The target is a phage tail assembly protein from Gammaproteobacteria, or possibly one domain of it: MAKDKGAVKVIEPVTLDTPIKRGDTEITQVYVKKPNSGSLRGTSLTDLMGMDVVGLMKVLPRITNPSLTEVEIQNMDPADLVQLGSELVGFLLPKSALPGYQED

The starting design is a 90-residue minibinder: EEEEEEEDADRDRDRRIIIAAIRAFQRGFAAVIIVAQSNSGDDDDEEDQDDENAAALLAMIMAGLLADLKSAVREVKRRRKERRRRRERE

Co-folded model of the target and the binder:
Amino acid sequence: MAKDKGAVKVIEPVTLDTPIKRGDTEITQVYVKKPNSGSLRGTSLTDLMGMDVVGLMKVLPRITNPSLTEVEIQNMDPADLVQLGSELVGFLLPKSALPGYQED
Amino acid sequence: EEEEEEEDADRDRDRRIIIAAIRAFQRGFAAVIIVAQSNSGDDDDEEDQDDENAAALLAMIMAGLLADLKSAVREVKRRRKERRRRRERE
């Protein structure tokens, strides 16, 4: 169906440099979804915008696919954590402020 | 052995780069918060246009800080890939 253009929005996963192990399997790619007000419950936007780890540990399990646990987030590689957090912060900014947006 | 010591030193350097990038982001963010709190604390309705312009500017500054942070992460991942290729050649 040609109607899939709106649903064909490419959401690229974050590829983890240090895969998260779950028994005999590994998580190597994590999708970060756009949060809603329920996803942000119990946190402040100020904390999340500042990349506060406690806030990230509360929100990332709600918006990652596969859903990461707080323990996994606490123990993950800092570069991967910052990459995930930067995707969350990007969702919190207006699109007109993001790189590559054209405001004609 | 030297390979293990070199790998430990590289991990320490990567960690320092990420920490420095986070601190720079947080310093810029702290400045943005200070400006935003000053605007919201003084409610002169006569300047609604100026408030909208300030919010847009602050959002652009945040986007730039975020872009710098993402660039630092990308650089660390590039360096890790280069180290993997070097080990494969040895």

The binder lays two helices across a largely nonpolar stretch of the target that includes M49, G50, M51, P78, A79, V82 and V89. At one end, target D17, D77 and D80 form an acidic patch that meets binder K77 and R80. All structures and outcomes here are computed predictions, with no experimental confirmation. Each design is compared with the best so far, called the template, and mutations always refer to the binder.

What happens when the starting design takes I18V/F25Y/F29H/A72V? Binder I18 rests on target P78 and A79, F25 on target G50 and M51, and F29 on target T46, M49 and G50, while A72 has no steady contact. The design is predicted to improve binding and becomes the template. Y25 and H29 keep the old packing and add hydrogen bonds to the target backbone at M49 and T46, respectively. Rings with a polar group probably suit this exposed backbone, though no mutation is tested alone.

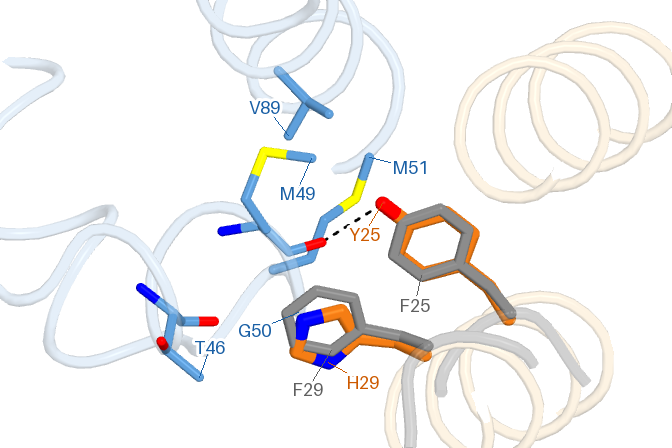
F25Y and F29H beside target T46, M49, G50 and M51, with old side chains in gray, new ones in orange and target residues in blue. These views use one predicted model apiece and draw its polar contacts as dashes; some don't hold up in repeat predictions, and the text doesn't count them.

How does H29F/M62I fare, given that binder H29 bonds to target T46 and binder M62 now touches target M49? It scores about level with the template, which stays. F29 keeps the packing without the hydrogen bond, and I62 reaches target L93 instead. That bond may therefore be dispensable.

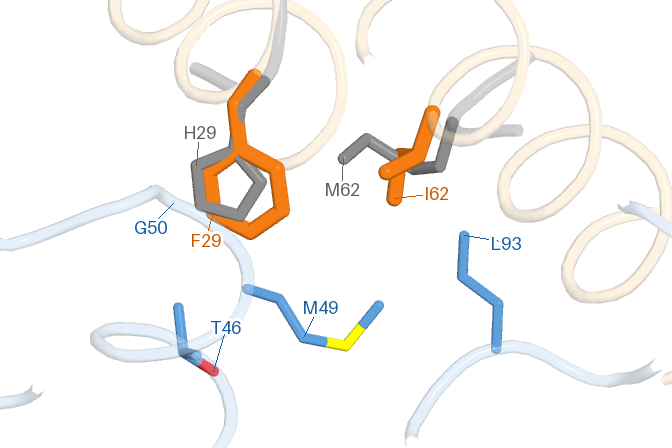
H29F and M62I with target T46, M49, G50 and L93.

What about R15L/I33L/V73T? Binder R15 touches target P78, I33 touches target T46, and V73 sits against target A79 and V82. The calculation disfavors this design. Both leucines keep the old partners, but T73 loses target A79. Threonine is shaped much like valine, with a hydroxyl replacing one methyl, so polarity in a nonpolar spot is a plausible cost.

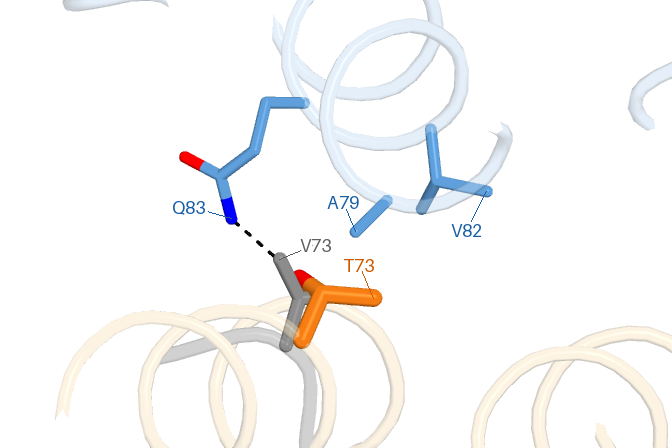
V73T near target A79, V82 and Q83.

Where does I33Y/L66M/L69F/R80L lead? Besides I33 on target T46, it changes L66 on target S86 and V89, L69 on target M51 and V82, and R80, which forms salt bridges with target D17 and D77. By the model, it is far less likely to bind. No reliable arrangement of the complex emerges, so new contacts cannot be read. Reshaping two central leucines and removing a positive charge could each contribute.

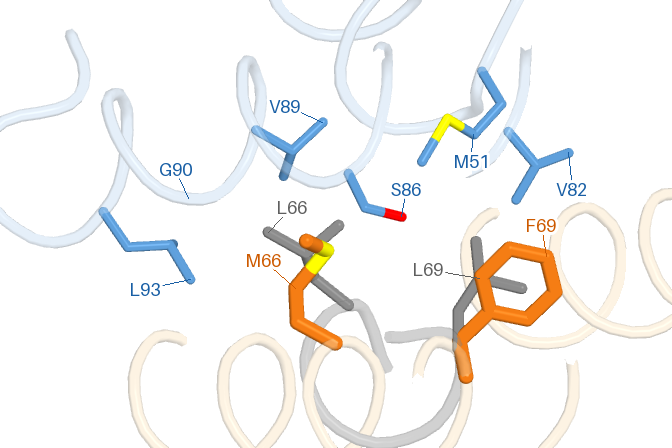
L66M and L69F among target M51, V82, S86 and V89.

And I33F/L69M/R80S, which revisits the contacts with target T46, with target M51 and V82, and with the acidic patch? Predicted affinity is lower. F33 and M69 keep their predecessors' partners, while S80 offers a hydrogen bond to target D17 in place of the salt bridges. The lost charge pairing is a likely cost, even though binder R84 now pairs with target D17.

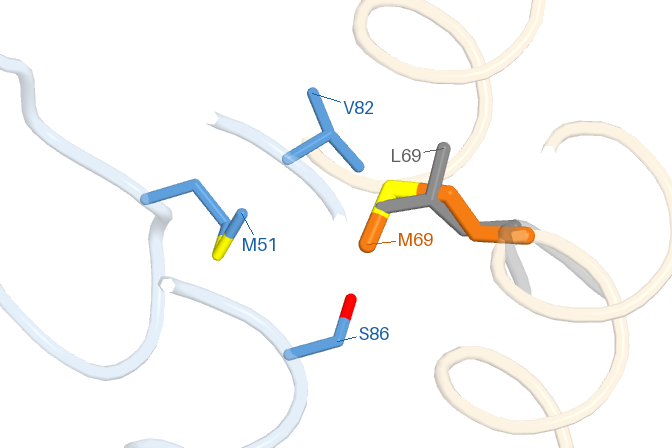
L69M beside target M51, V82 and S86.

What does R11Q/R15W/V73Y/K77H do? Binder R11 has no lasting contact, R15 meets target P78, and V73 meets target A79 and V82. Binder K77 pairs with target D80 and hydrogen-bonds to target Q83 and the T15 backbone. The design scores far below the template. W15 still meets target P78, but Y73 touches only target Q83, and H77 only target D17. Histidine, shorter and mostly neutral, probably cannot sustain lysine's network, and tyrosine may be too large for valine's place.

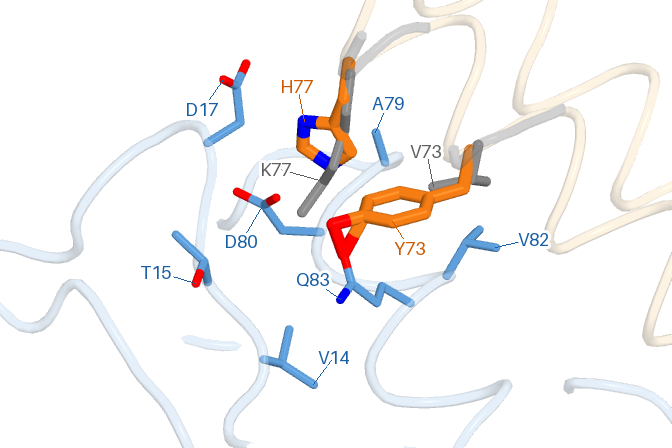
K77H and V73Y with target T15, D17, A79, D80, V82 and Q83.

How would L66V/L69T/R80P compare? The two leucines cover target S86, V89, M51 and V82, and the arginine pairs with target D17 and D77. The calculation strongly disfavors it and cannot place the binder with confidence. Shorter, beta-branched residues may leave the central surface poorly covered, and proline both removes the charge and tends to break helices.

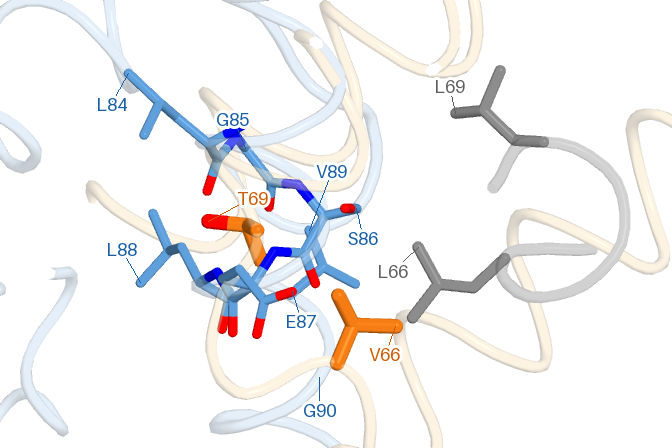
L66V and L69T against the target stretch from L84 to G90.

What comes of Q26L/I33N/L66W/R80F? Binder Q26 hydrogen-bonds to the backbone of target G50, while I33, L66 and R80 meet target T46, the S86 and V89 surface, and the acidic patch, respectively. These mutations are predicted to impair binding severely, leaving the docking uncertain. Leucine and phenylalanine cannot replace the polar interactions, and tryptophan may crowd the center, but the effects cannot be separated.

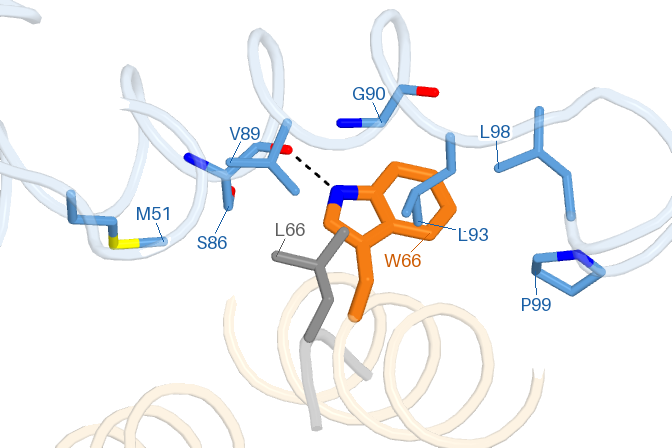
L66W amid target M51, S86, V89, G90 and L93.

What if the template takes I22L/M60K, where I22 touches target V82 and M60 touches target A97? Predicted affinity is higher, and both mutations are carried forward. L22 spans target M51 and V82, whereas K60 only grazes target A97. Nearby, binder V18 gains target V82, and binder Q26 adds a bond to the backbone of target M51. Leucine's different branching may fit this nonpolar surface better, although M60K could also contribute.

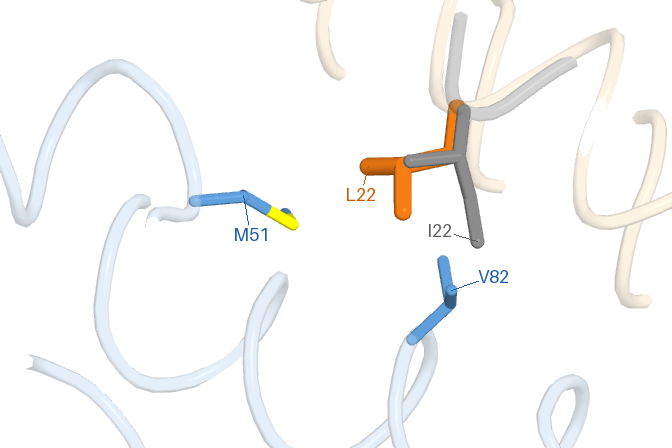
I22L beside target M51 and V82.

How does this template respond to Q26S/L69F/K70I/K77R? Here Q26 bonds to the target backbone at G50 and M51, L69 covers target M51 and V82, K70 touches target S86 and pairs with target E87, and K77 holds its network around target D80. Binding becomes much less likely, by the model, with no trustworthy placement to inspect. Serine may fall short of the backbone, while phenylalanine and arginine may fit poorly where leucine and lysine sit.

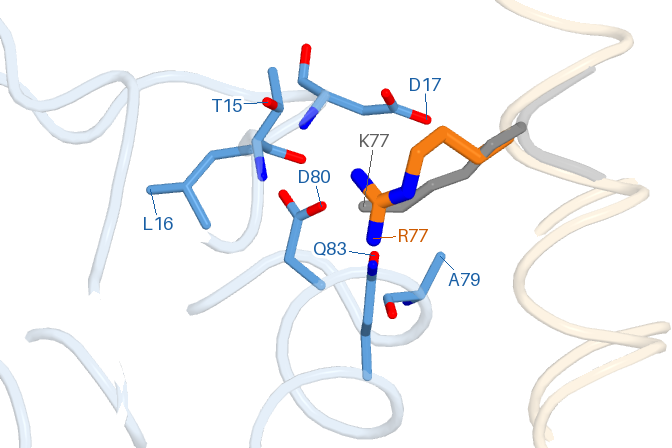
K77R near target T15, D17, A79, D80 and Q83.

What is the effect of K70R/V73S, which changes the lysine by target S86 and E87 and the valine on target A79 and V82? The design scores below the template. R70 trades the salt bridge for hydrogen bonds to the side chain and backbone of target S86. S73 still touches target V82 and bonds to target Q83 and the A79 backbone. New hydrogen bonds need not help, perhaps because a buried polar group must first give up its bonds to water.

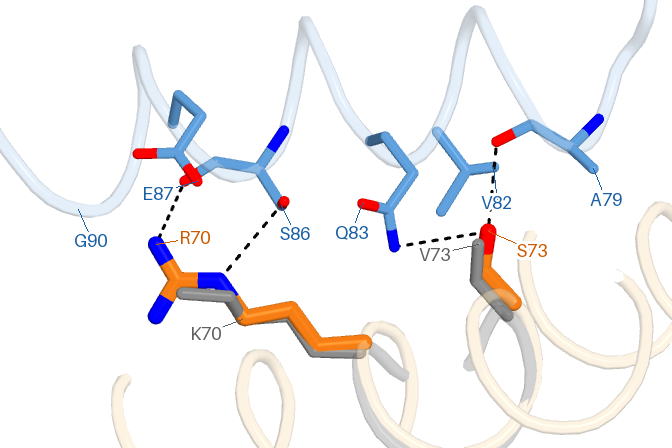
K70R and V73S with target A79, V82, Q83, S86 and E87.

And when that arginine comes as part of R15H/K70R/E90Q? Binder R15 rests on target P78, K70 meets target S86 and E87, and E90 lies at the chain's end without a steady partner. The calculation favors this design, making it the template. H15 keeps target P78 and adds a hydrogen bond to target D77, and R70 again bonds to target S86. The comparison points to V73S as the previous design's likely liability, without proving that K70R itself helps.

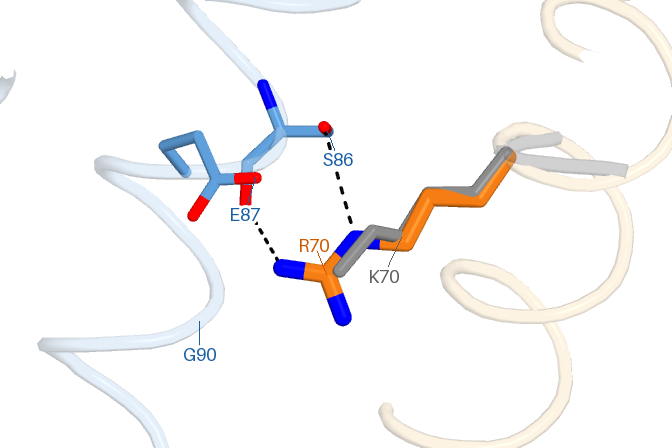
K70R beside target S86, E87 and G90.

What follows from L22A/A63I/R80K? Binder L22 spans target M51 and V82, A63 sits against target A97 and L98, and R80 pairs with target D17 and D77. Predicted affinity is far lower. K80 keeps both salt bridges and I63 adds target L93 and P99, but A22 hardly reaches target V82 and loses M51. A gap at position 22 is a reasonable suspect, though extra bulk at 63 may also hurt.

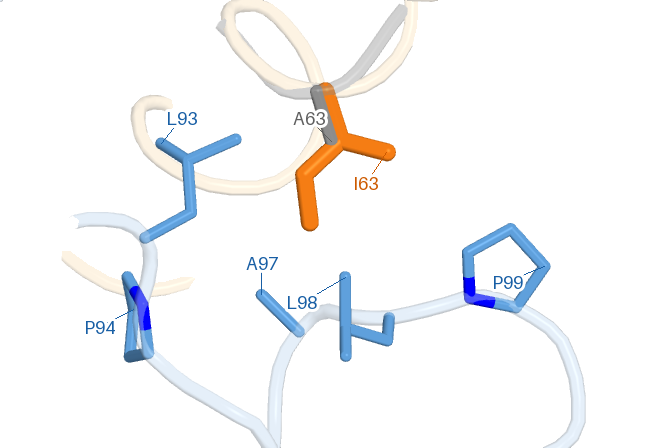
A63I among target L93, P94, A97, L98 and P99.

How does Y25R/L66F/R80E turn out? Binder Y25 lies across target M49, G50 and M51, L66 covers target S86 and V89, and R80 faces the acidic patch. It is heavily disfavored by the calculation, which settles on no dependable complex. Glutamate would be expected to repel the target's aspartates, and the other two mutations may disturb the packing.

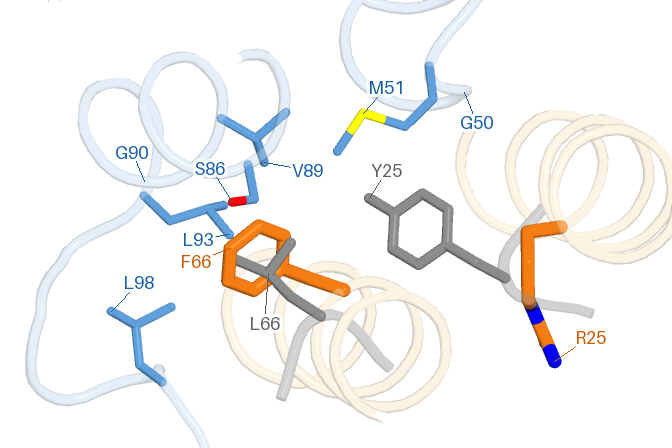
L66F and Y25R with target G50, M51, S86 and V89.

What about V18L/H29M/K60L/A63M? Binder V18 touches target P78, A79 and V82, H29 covers target T46, M49 and G50, and K60 and A63 both meet target A97. The design is predicted to impair binding. L18 loses target V82, M29 keeps only target M49, and L60 and M63 shift to target P99 and L93, respectively. Adding nonpolar side chains seems not to help when their shapes displace existing contacts.

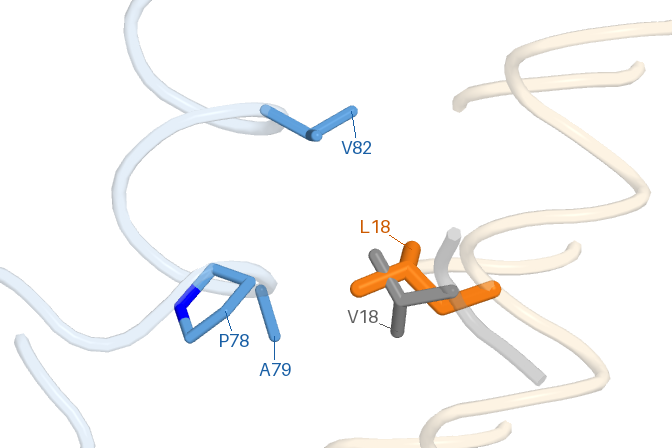
V18L beside target P78, A79 and V82.

Where does L22E/A63V/K77R/R80Q land? It alters the leucine on target M51 and V82, the alanine on target A97 and L98, and both basic residues at the acidic patch. It scores far below the template, and the binder's position is unresolved. A charge on the nonpolar surface, together with less positive charge at the patch, could explain this.

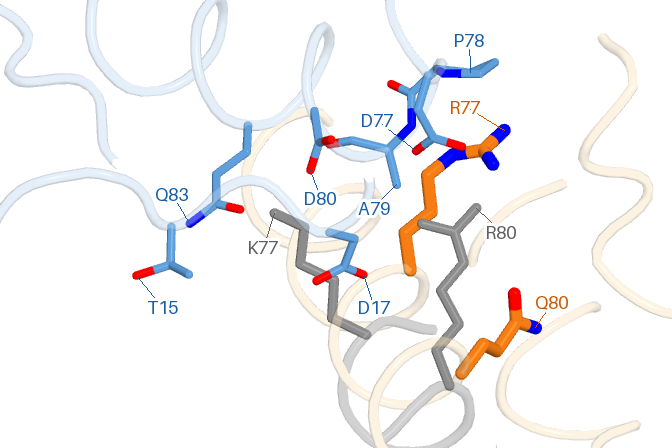
K77R and R80Q near target T15, D17, D77, D80 and Q83.

What happens with L66F/L69E/K77Y/R80M, replacing the leucines over target V89, M51 and V82 and the partners of target D17, D77 and D80? By the model, this design is far less likely to bind, and its contacts are too uncertain to describe. It probably suffers from putting charge where the target is nonpolar and neutral side chains where the target is charged.

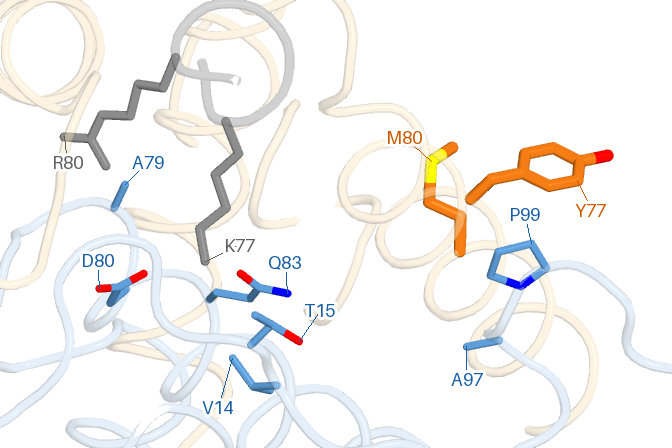
K77Y and R80M with target T15, A79, D80 and Q83.

How does E7I/D12R/H29F/I33L compare? Binder E7 and D12 have no steady partners, H29 bonds to the backbone of target T46, and I33 leans on that same residue. Predicted affinity is essentially unchanged, so the template is kept. F29 still covers target T46, M49 and G50, and L33 still meets target T46. Again, the ring at position 29 appears to matter more than its hydrogen bond.

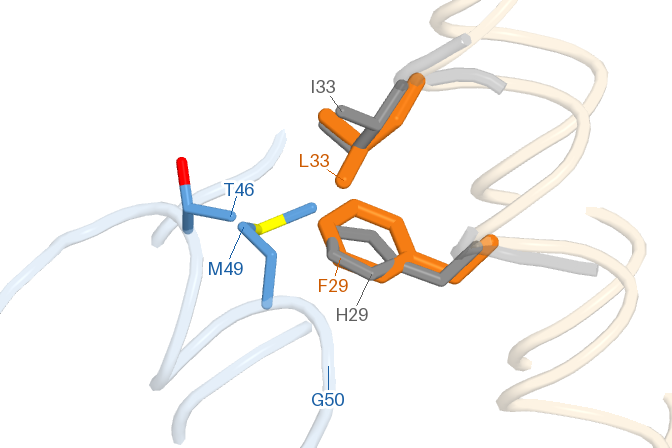
H29F and I33L beside target T46, M49 and G50.

What does H15A/L66P/R80Y bring? Binder H15 meets target D77 and P78, L66 covers target S86 and V89, and R80 pairs with target D17 and D77. It is predicted to impair binding greatly, and no convincing docking is found. Proline may distort the second helix in the middle of the interface, while tyrosine cannot form arginine's salt bridges.

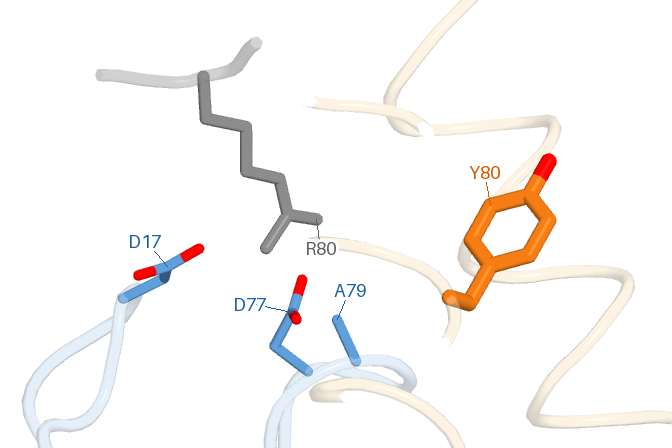
R80Y near target D17, D77 and A79.

The best design is therefore the template carrying R15H/I18V/I22L/F25Y/F29H/M60K/K70R/A72V/E90Q. It scores far above the start, and its interface is predicted with confidence: EEEEEEEDADRDRDHRIVIAALRAYQRGHAAVIIVAQSNSGDDDDEEDQDDENAAALLAKIMAGLLADLRSVVREVKRRRKERRRRRERQ

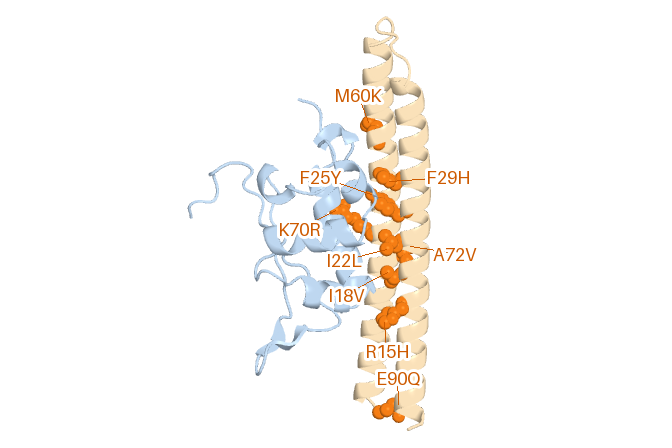
The whole final complex, with the target in pale blue, the binder in pale orange and side chains that differ from the start as orange spheres.

Against this target, the predictions favor a nonpolar center of moderately sized side chains. Binder V18, L22, L69 and V73 gather around target V82, with the two leucines also reaching target M51, and binder L66 covers target S86 and V89. Beside them, rings at binder positions 25 and 29 lie over target M49 and G50, while binder Q26 bonds to the adjacent target backbone. Histidine and phenylalanine appear about equally acceptable at 29. The acidic patch is best met by the long, positive side chains of binder K77 and R80, and binder H15 and R70 supply hydrogen bonds at the rim.

The predictions disfavor designs that shrink or charge binder position 22, make 73 polar or bulky, enlarge 63, replace the leucines at 66 and 69, remove the positive charge at 77 or 80, or put proline in the second helix. Because these mutations all come in combinations, the overall pattern is firmer than any single assignment: closely fitted nonpolar side chains in the middle, rings over exposed backbone, and positive charge facing the aspartates.